# Shaping a minibinder against a plant UspA domain

The binder covered an exposed β-strand and a neighboring patch rich in aromatic side chains on its target, a UspA domain-containing protein from flowering plants (Mesangiospermae). In the starting model, the fourth strand of the 68-residue minibinder paired with the target strand, while its helix lay across the patch.

Target sequence: MAEGSENKGKPLMLVAVDDSEHSFYALEWTLDHFFAHGTNHPFKLIVIHARSSASSALGVAGFGSVDFMTSLEADMKKSTGKTVQKAKDVCTSKKVENVEVEVMEGDPRNVMCDAVDKHQASLLVVGSHGYGIVKRAVLGSVSDYCAHHVKCSVMIVKQPTKP

Starting binder sequence: MLRFREEDGFRIVISEDLGKDVLEVEPNPDRPGTFIVEALVDVDGSPEDRRELTRVVLDVIEERERLQ

The two are predicted to dock like this:
């Protein structure tokens, strides 16, 4: 039986990041607007990153040597480490402490749905490189997939394009 | 200062200082009780505007509806 006091916590916000500039724009936007430093914040925050496995990246080439697969997996883990560190550095630069960055393996679209379910998230934030207001018509991206498939509300943060 | 209007079932959040729409909130027909929120521009950095934006997002998360 639960202790009866933990089901009324702050709503959880997930922010999706990958290598893209627009995903980090969305993270920065979120921190600037909801996580002003020095105050008790209205949300809990987890940053989610999807990591591809070597086998999923290779397809037919995945039948290569064990040495090649091991090297590719190491490269992918190194790339993941850089992305995770960058997310942490952004949070630190915005003076938001103790932000959890979670890596999950798989296709980003499935990973975000799984993360929302795993954490019982209240809001998923994703970035988009959008033009104008007619964004919904065109972008076959993680943000578009999530808007139609995750079980919580989705916030799409559009990175402005240069004039 | 943030203001609000309703347009075709969307809630539009407007920054008076910027003279621009800053958020669009629409119900997600594929997931009733959830919303799709678009953040269109940076909101002015005033603490008051950020608090109002937070309230809008909390309303969305708590699944507040005009009608039940």
């Amino acid at each position: 039986m639960a202790e009866g006091s933990e089901n009324k916590g702050k709503p959880l916000m997930l922010v999706a990041v990958d290598d893209s500039e627009h995903s980090f724009y969305a993270l920065e936007w979120t921190l600037d607007h909801f996580f002003a430093h020095g105050t008790n914040h209205p949300f809990k925050l987890i940053v989610i990153h999807a990591r591809s496995s070597a086998s999923s990246a290779l397809g037919v080439a995945g039948f290569g040597s064990v040495d090649f697969m091991t090297s590719l997996e190491a490269d992918m883990k190194k790339s993941t480490g850089k992305t995770v560190q960058k997310a942490k550095d952004v949070c630190t630069s915005k003076k938001v402490e103790n932000v959890e960055v979670e890596v999950m393996e798989g296709d980003p679209r499935n990973v975000m749905c799984d993360a929302v379910d795993k954490h019982q998230a209240s809001l998923l934030v994703v970035g988009s490189h959008g033009y104008g207001i007619v964004k919904r018509a065109v972008l076959g991206s993680v943000s578009d997939y999530c808007a139609h498939h995750v079980k919580c509300s989705v916030m799409i943060v559009k990175q402005p394009t240069k004039p | 200062m943030l203001r609000f209007r309703e347009e075709d079932g969307f809630r539009i959040v407007i920054s008076e200082d910027l003279g621009k729409d800053v958020l669009e909130v629409e119900p997600n027909p594929d997931r009733p009780g959830t919303f799709i929120v678009e953040a269109l521009v940076d909101v002015d950095g005033s603490p008051e505007d950020r608090r109002e934006l937070t309230r809008v997002v909390l309303d969305v998360i708590e699944e507040r509806e005009r009608l039940q």

All structures and binding effects described here were computed, and none has been checked by experiment. Each design was compared with the parent sequence, meaning the best one up to that point, which was replaced only when predicted binding improved.

## 1. E26D

Glu26, on the binder's third strand, formed a salt bridge with target Arg136. Shortening it to aspartate left computed binding about the same. Asp26 had no steady partner, suggesting that the bridge contributed little.

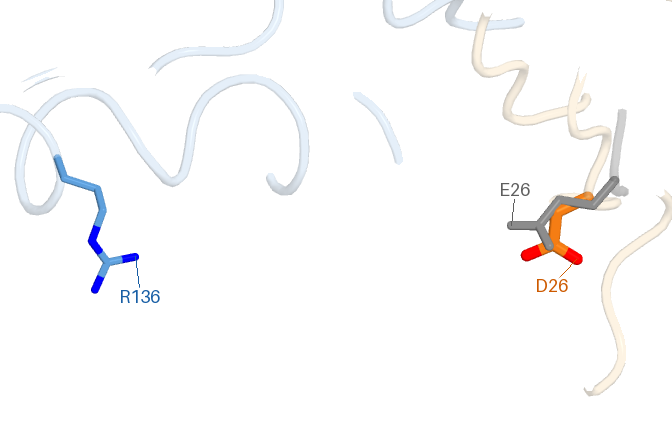
E26D near target Arg136, with the old side chain gray, the new one orange and target residues blue. Dashes in these pictures mark polar contacts in a single prediction; the text goes by what most predictions agree on, which may be fewer bonds.

## 2. D30N

Binder loop residue Asp30 grazed target His148. The predicted effect of removing its charge was neutral. Asn30 remained similarly peripheral, and a new hydrogen bond from binder Arg64 to the target's Lys151 backbone brought no evident benefit.

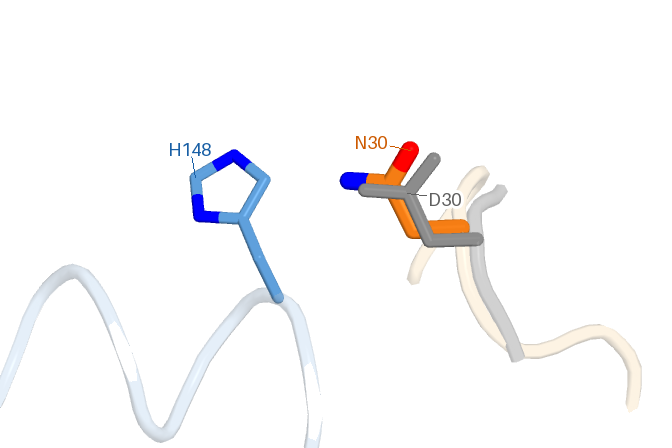
D30N beside target His148.

## 3. D42E and V43K

In another binder loop, Asp42 hydrogen-bonded to target Tyr25 and Trp29, and both it and Val43 contacted target His33. Computed binding held steady after the two mutations. Glu42 moved to target Pro160, while Lys43 lay against target Tyr25 and Trp29 and formed a salt bridge with Glu28. The new contacts may have compensated for the old.

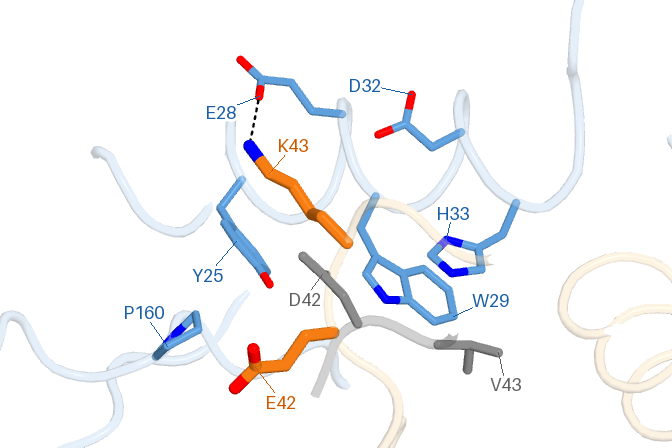
D42E and V43K among target Tyr25, Glu28, Trp29, His33 and Pro160.

## 4. V37L and D42E

Val37, on the binder's pairing strand, touched target Met155 and shared backbone hydrogen bonds with Val154 and Ile156. It was mutated along with Asp42, the partner of target Tyr25 and Trp29, with little predicted effect. Leu37 preserved the strand contacts. Glu42 rested on target Trp29 but lost the hydrogen bonds and approached the like charge of target Asp32.

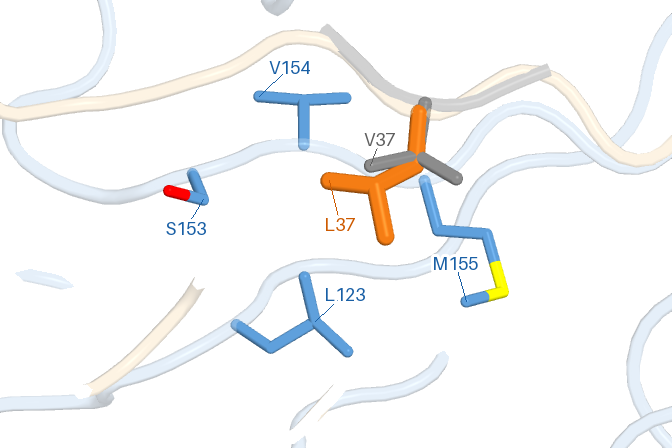
V37L near target Leu123, Val154 and Met155.

## 5. D30R and A39R

Binder Asp30 skimmed target His148, while Ala39 sat against target Trp29 and Val157, its backbone bonded to Ile156 and Lys158. With arginine at both positions, computed binding went down. Arg30 packed against target His148, but Arg39 retained only the Trp29 contact. A bulky residue disrupting the strand pairing was the likelier cause, although neither mutation was tested alone.

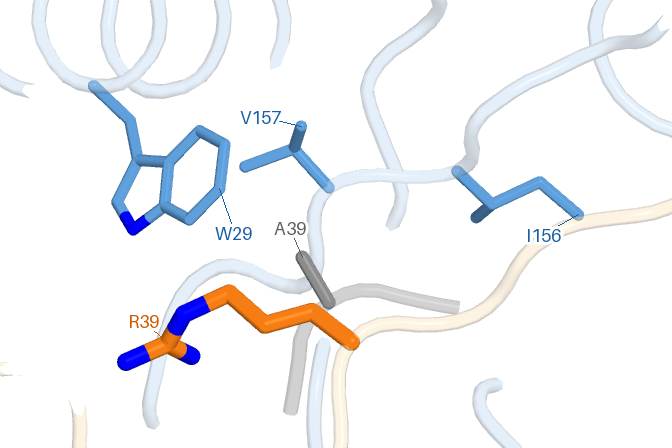
A39R with target Trp29, Ile156 and Val157.

## 6. E26Q and A39V

This design neutralized Glu26, the partner of target Arg136, and enlarged Ala39 beside target Trp29 and Val157. Computed binding scarcely moved. Gln26 lost the salt bridge, and Val39 reached target Met155 but gave up its backbone bond to Lys158, whose salt bridge with binder Glu38 also disappeared. Extra packing possibly balanced these losses.

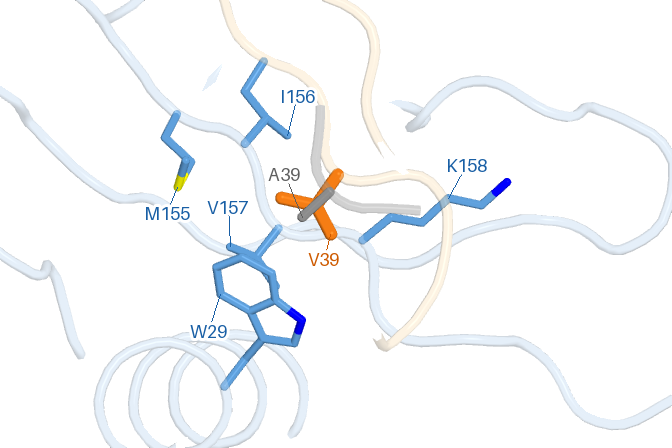
A39V among target Trp29, Met155, Val157 and Lys158.

## 7. R51K and T54I

On the binder helix, Arg51 had no stable target contact, whereas Thr54 touched target Pro42 and Phe43. The mutations had a neutral predicted effect. Lys51 remained unengaged, and Ile54 met target Phe34 and Pro42, apparently trading one aromatic neighbor for another.

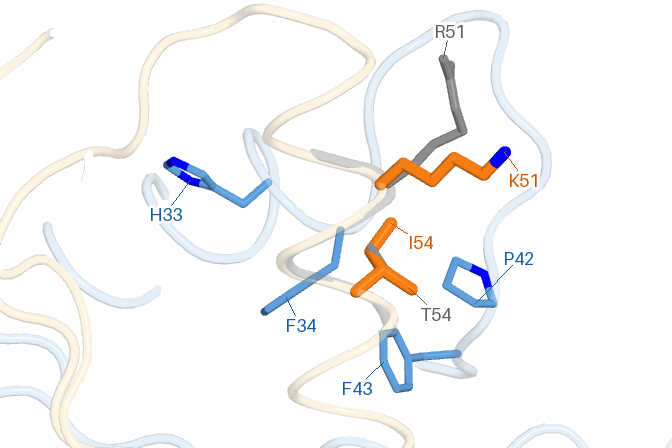
T54I and R51K with target His33, Phe34, Pro42 and Phe43.

## 8. E24D

Glu24, on the binder's third strand, had no lasting contact with the target. Aspartate made no appreciable difference to computed binding. It only brushed target Lys135, consistent with a peripheral role, although binder Asp42 gained a hydrogen bond to target His33.

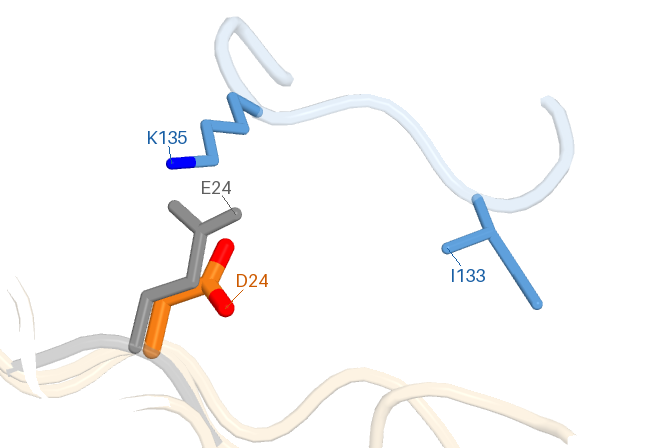
E24D near target Ile133 and Lys135.

## 9. V43I and V60R

Binder Val43 engaged target His33 through packing and a backbone hydrogen bond, and Val60 lightly touched target Ser153. The predicted effect of mutating both was strongly negative. The binder could no longer be placed reliably, so contacts offered no explanation. Introducing a long, charged arginine was the more drastic change, but either mutation could have contributed.

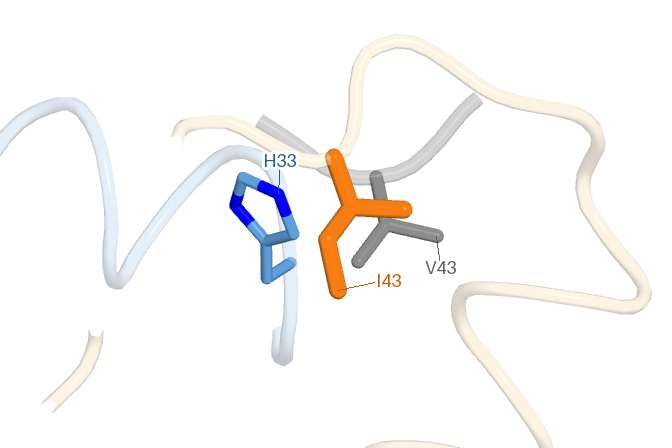
V43I and target His33.

## 10. T54L

Leucine replaced binder Thr54, next to target Pro42 and Phe43. Computed binding stayed level. Leu54 added target Phe34 to those neighbors, but binder Arg50 and Val57 lost their packing against target His33 and Phe43, respectively, perhaps canceling any gain.

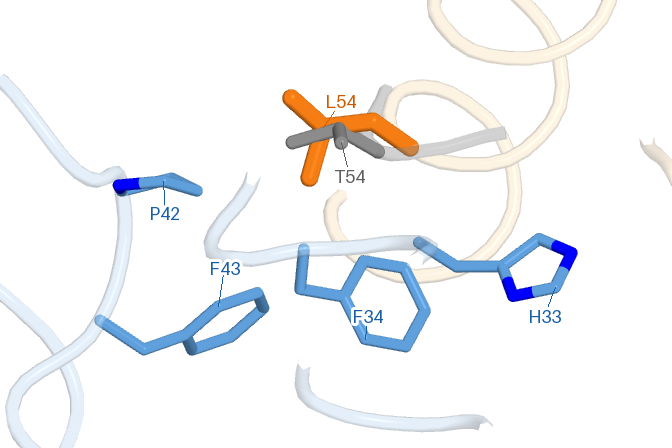
T54L among target His33, Phe34, Pro42 and Phe43.

## 11. T34E and V57W

Binder loop residue Thr34 rested on target Cys152, and helix residue Val57 on target Phe34 and Phe43. Computed binding went down sharply with this pair of mutations. No trustworthy arrangement of the complex emerged. Tryptophan may have crowded the hydrophobic patch, or glutamate may have placed a charge unfavorably.

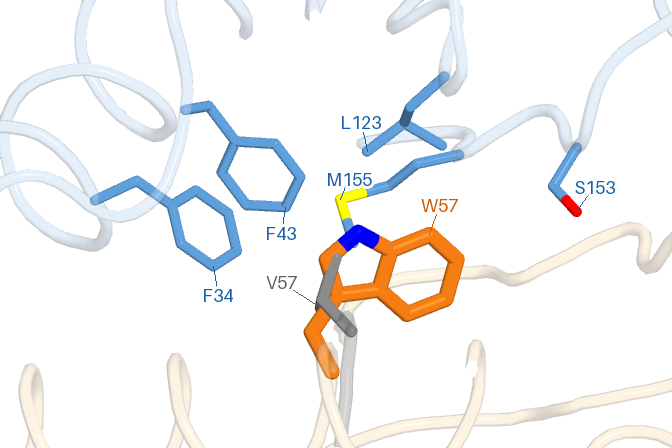
V57W with target Phe34, Phe43, Leu123 and Met155.

## 12. V37L

Binder Val37, which lay against target Met155, was now mutated alone. Computed binding went up, and this design became the parent sequence. Leu37 kept the same partners, so its longer hydrophobic side chain may simply have fitted better. Elsewhere the changes were mixed: binder Arg50 bonded to the target's Asp32 backbone and binder Leu58 reached target Pro11, while losses included the backbone bond between binder Ala39 and target Ile156. The comparison with design 4 suggested that D42E had masked the benefit there.

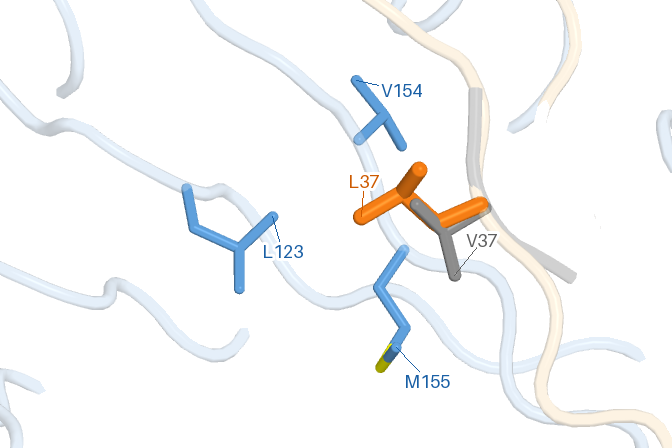
V37L beside target Leu123, Val154 and Met155.

## 13. V57F

In the new parent sequence, Val57 made only glancing contact with target Phe34, Phe43, Leu123 and Met155. Phenylalanine had a large negative predicted effect. Its ring packed against the last three, but binder Leu53, Leu58 and Ile61 lost contact with target Phe34, Pro11 and Leu123, respectively. The bulk probably unseated the surrounding helix, which would also fit the tryptophan result.

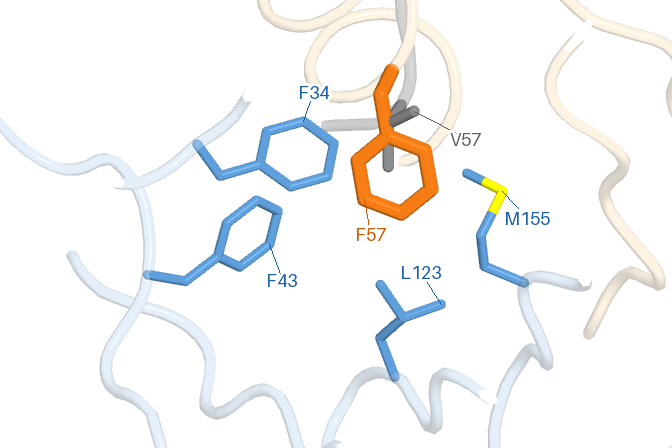
V57F among target Phe34, Phe43, Leu123 and Met155.

## 14. F10R and D42H

Phe10, on the binder's second strand, leaned on target Arg136, while Asp42 had no steady partner in this parent sequence. The predicted effect was positive, and both mutations were carried forward. Arg10 made no lasting contact, but His42 nestled against target Trp29, Asp32 and His33 and hydrogen-bonded to Asp32. Binder Ala39 also recovered its backbone bonds to target Ile156 and Lys158. Histidine plausibly suited these aromatic and acidic surroundings, though its contribution was not isolated.

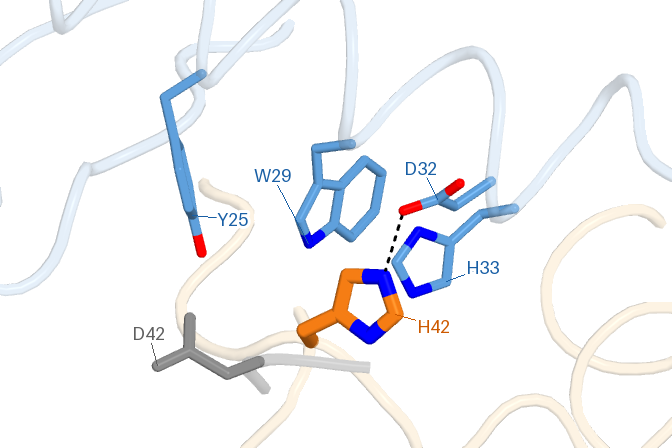
D42H near target Tyr25, Trp29, Asp32 and His33, with the old binder superimposed on the new pose.

## 15. D44L and R64A

Neither Asp44, in a binder loop, nor Arg64, on the helix, touched the target consistently. When both were replaced, computed binding went up, giving a new parent sequence. Leu44 merely grazed target His33, and Ala64 target Ser153. The benefit may have been indirect, since binder Thr54 gained a hydrogen bond to the target's His33 backbone and binder Val57 settled against target Met155. Neither mutation could be credited separately.

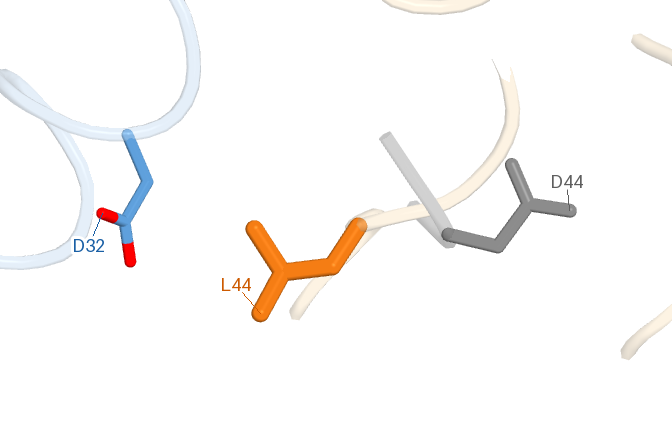
D44L near target Asp32.

## 16. F35T and H42I

The backbone of Phe35, on the binder's pairing strand, bonded to target Ser153 and Val154, while His42 now only skimmed target Tyr25, Trp29 and His33. Mutating both sent computed binding down steeply. Thr35 kept those bonds and the Ile42 backbone bonded to target Trp29, yet binder Ile36, Val57 and Ile61 lost their packing against target Ala147, Phe43 and Pro11, respectively. The scattered losses suggested a shift in the binder's seating without revealing which mutation caused it.

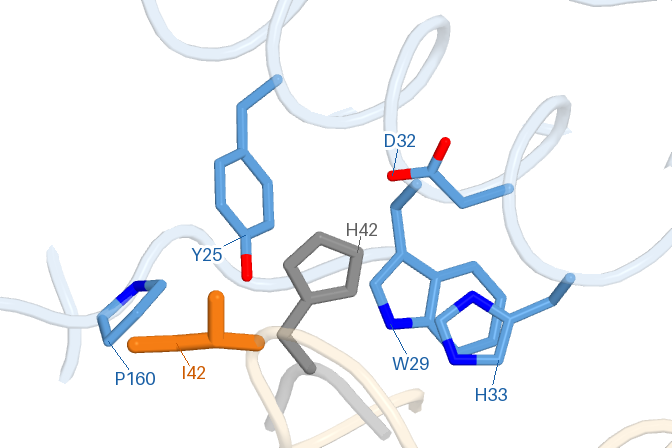
H42I among target Tyr25, Trp29, Asp32 and His33.

## 17. L40T and L44N

Binder loop residues Leu40 and Leu44 lightly contacted target Lys158 and His33, respectively. Making both polar left computed binding essentially unchanged, and the parent sequence stood. Thr40 packed against target Lys158 and Asn44 still brushed His33, suggesting that neither position required a hydrophobic side chain.

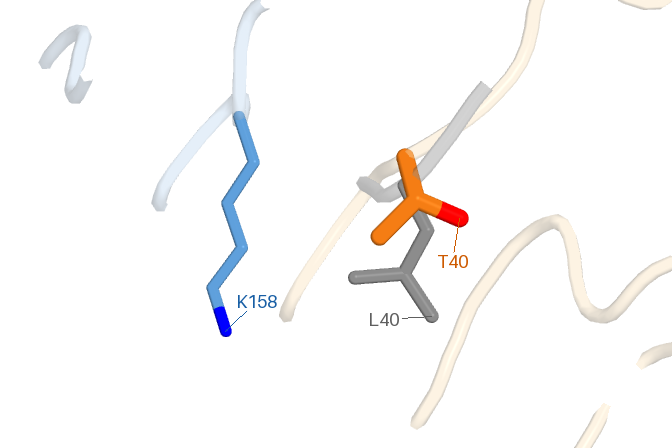
L40T beside target Lys158.

## What the target wants from a binder

Design 15 was the best overall, with far better predicted binding than the start. It carried F10R, V37L, D42H, D44L and R64A, and its interface was modeled with confidence.

Final binder sequence: MLRFREEDGRRIVISEDLGKDVLEVEPNPDRPGTFILEALVHVLGSPEDRRELTRVVLDVIEEAERLQ

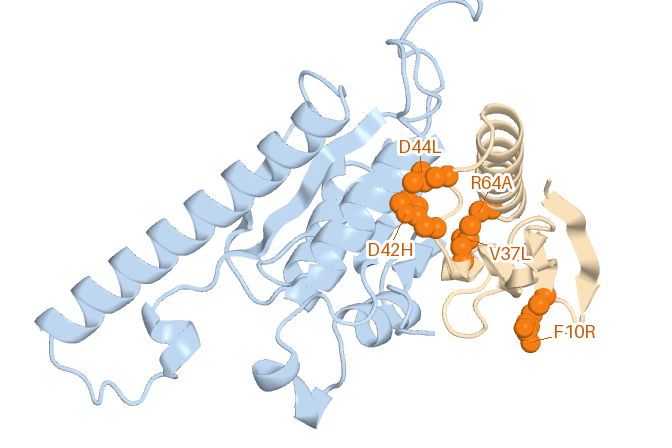
The final complex, with the target pale blue, the binder pale orange and side chains that differ from the start as orange spheres.

The predictions favored backbone pairing of binder positions 35, 37 and 39 with the target strand from Ser153 to Lys158. Leucine suited position 37 beside target Met155, a small residue suited 39, and binder Glu38 complemented target Lys158. On the binder helix, aliphatic residues at 53, 57, 58 and 61 covered the patch around target Pro11, Trp29, Phe34 and Phe43, while position 54 accepted threonine, isoleucine or leucine. Histidine at 42 was favored together with arginine at 10, as was the joint removal of charge at 44 and 64.

The clearest thing to avoid, according to the models, was a large aromatic residue at binder position 57. Paired mutations also cast doubt on arginine at 39 or 60, glutamate at 42, and F35T combined with H42I. Overall, the predictions favored side chains that let the strand stay paired and the helix stay seated.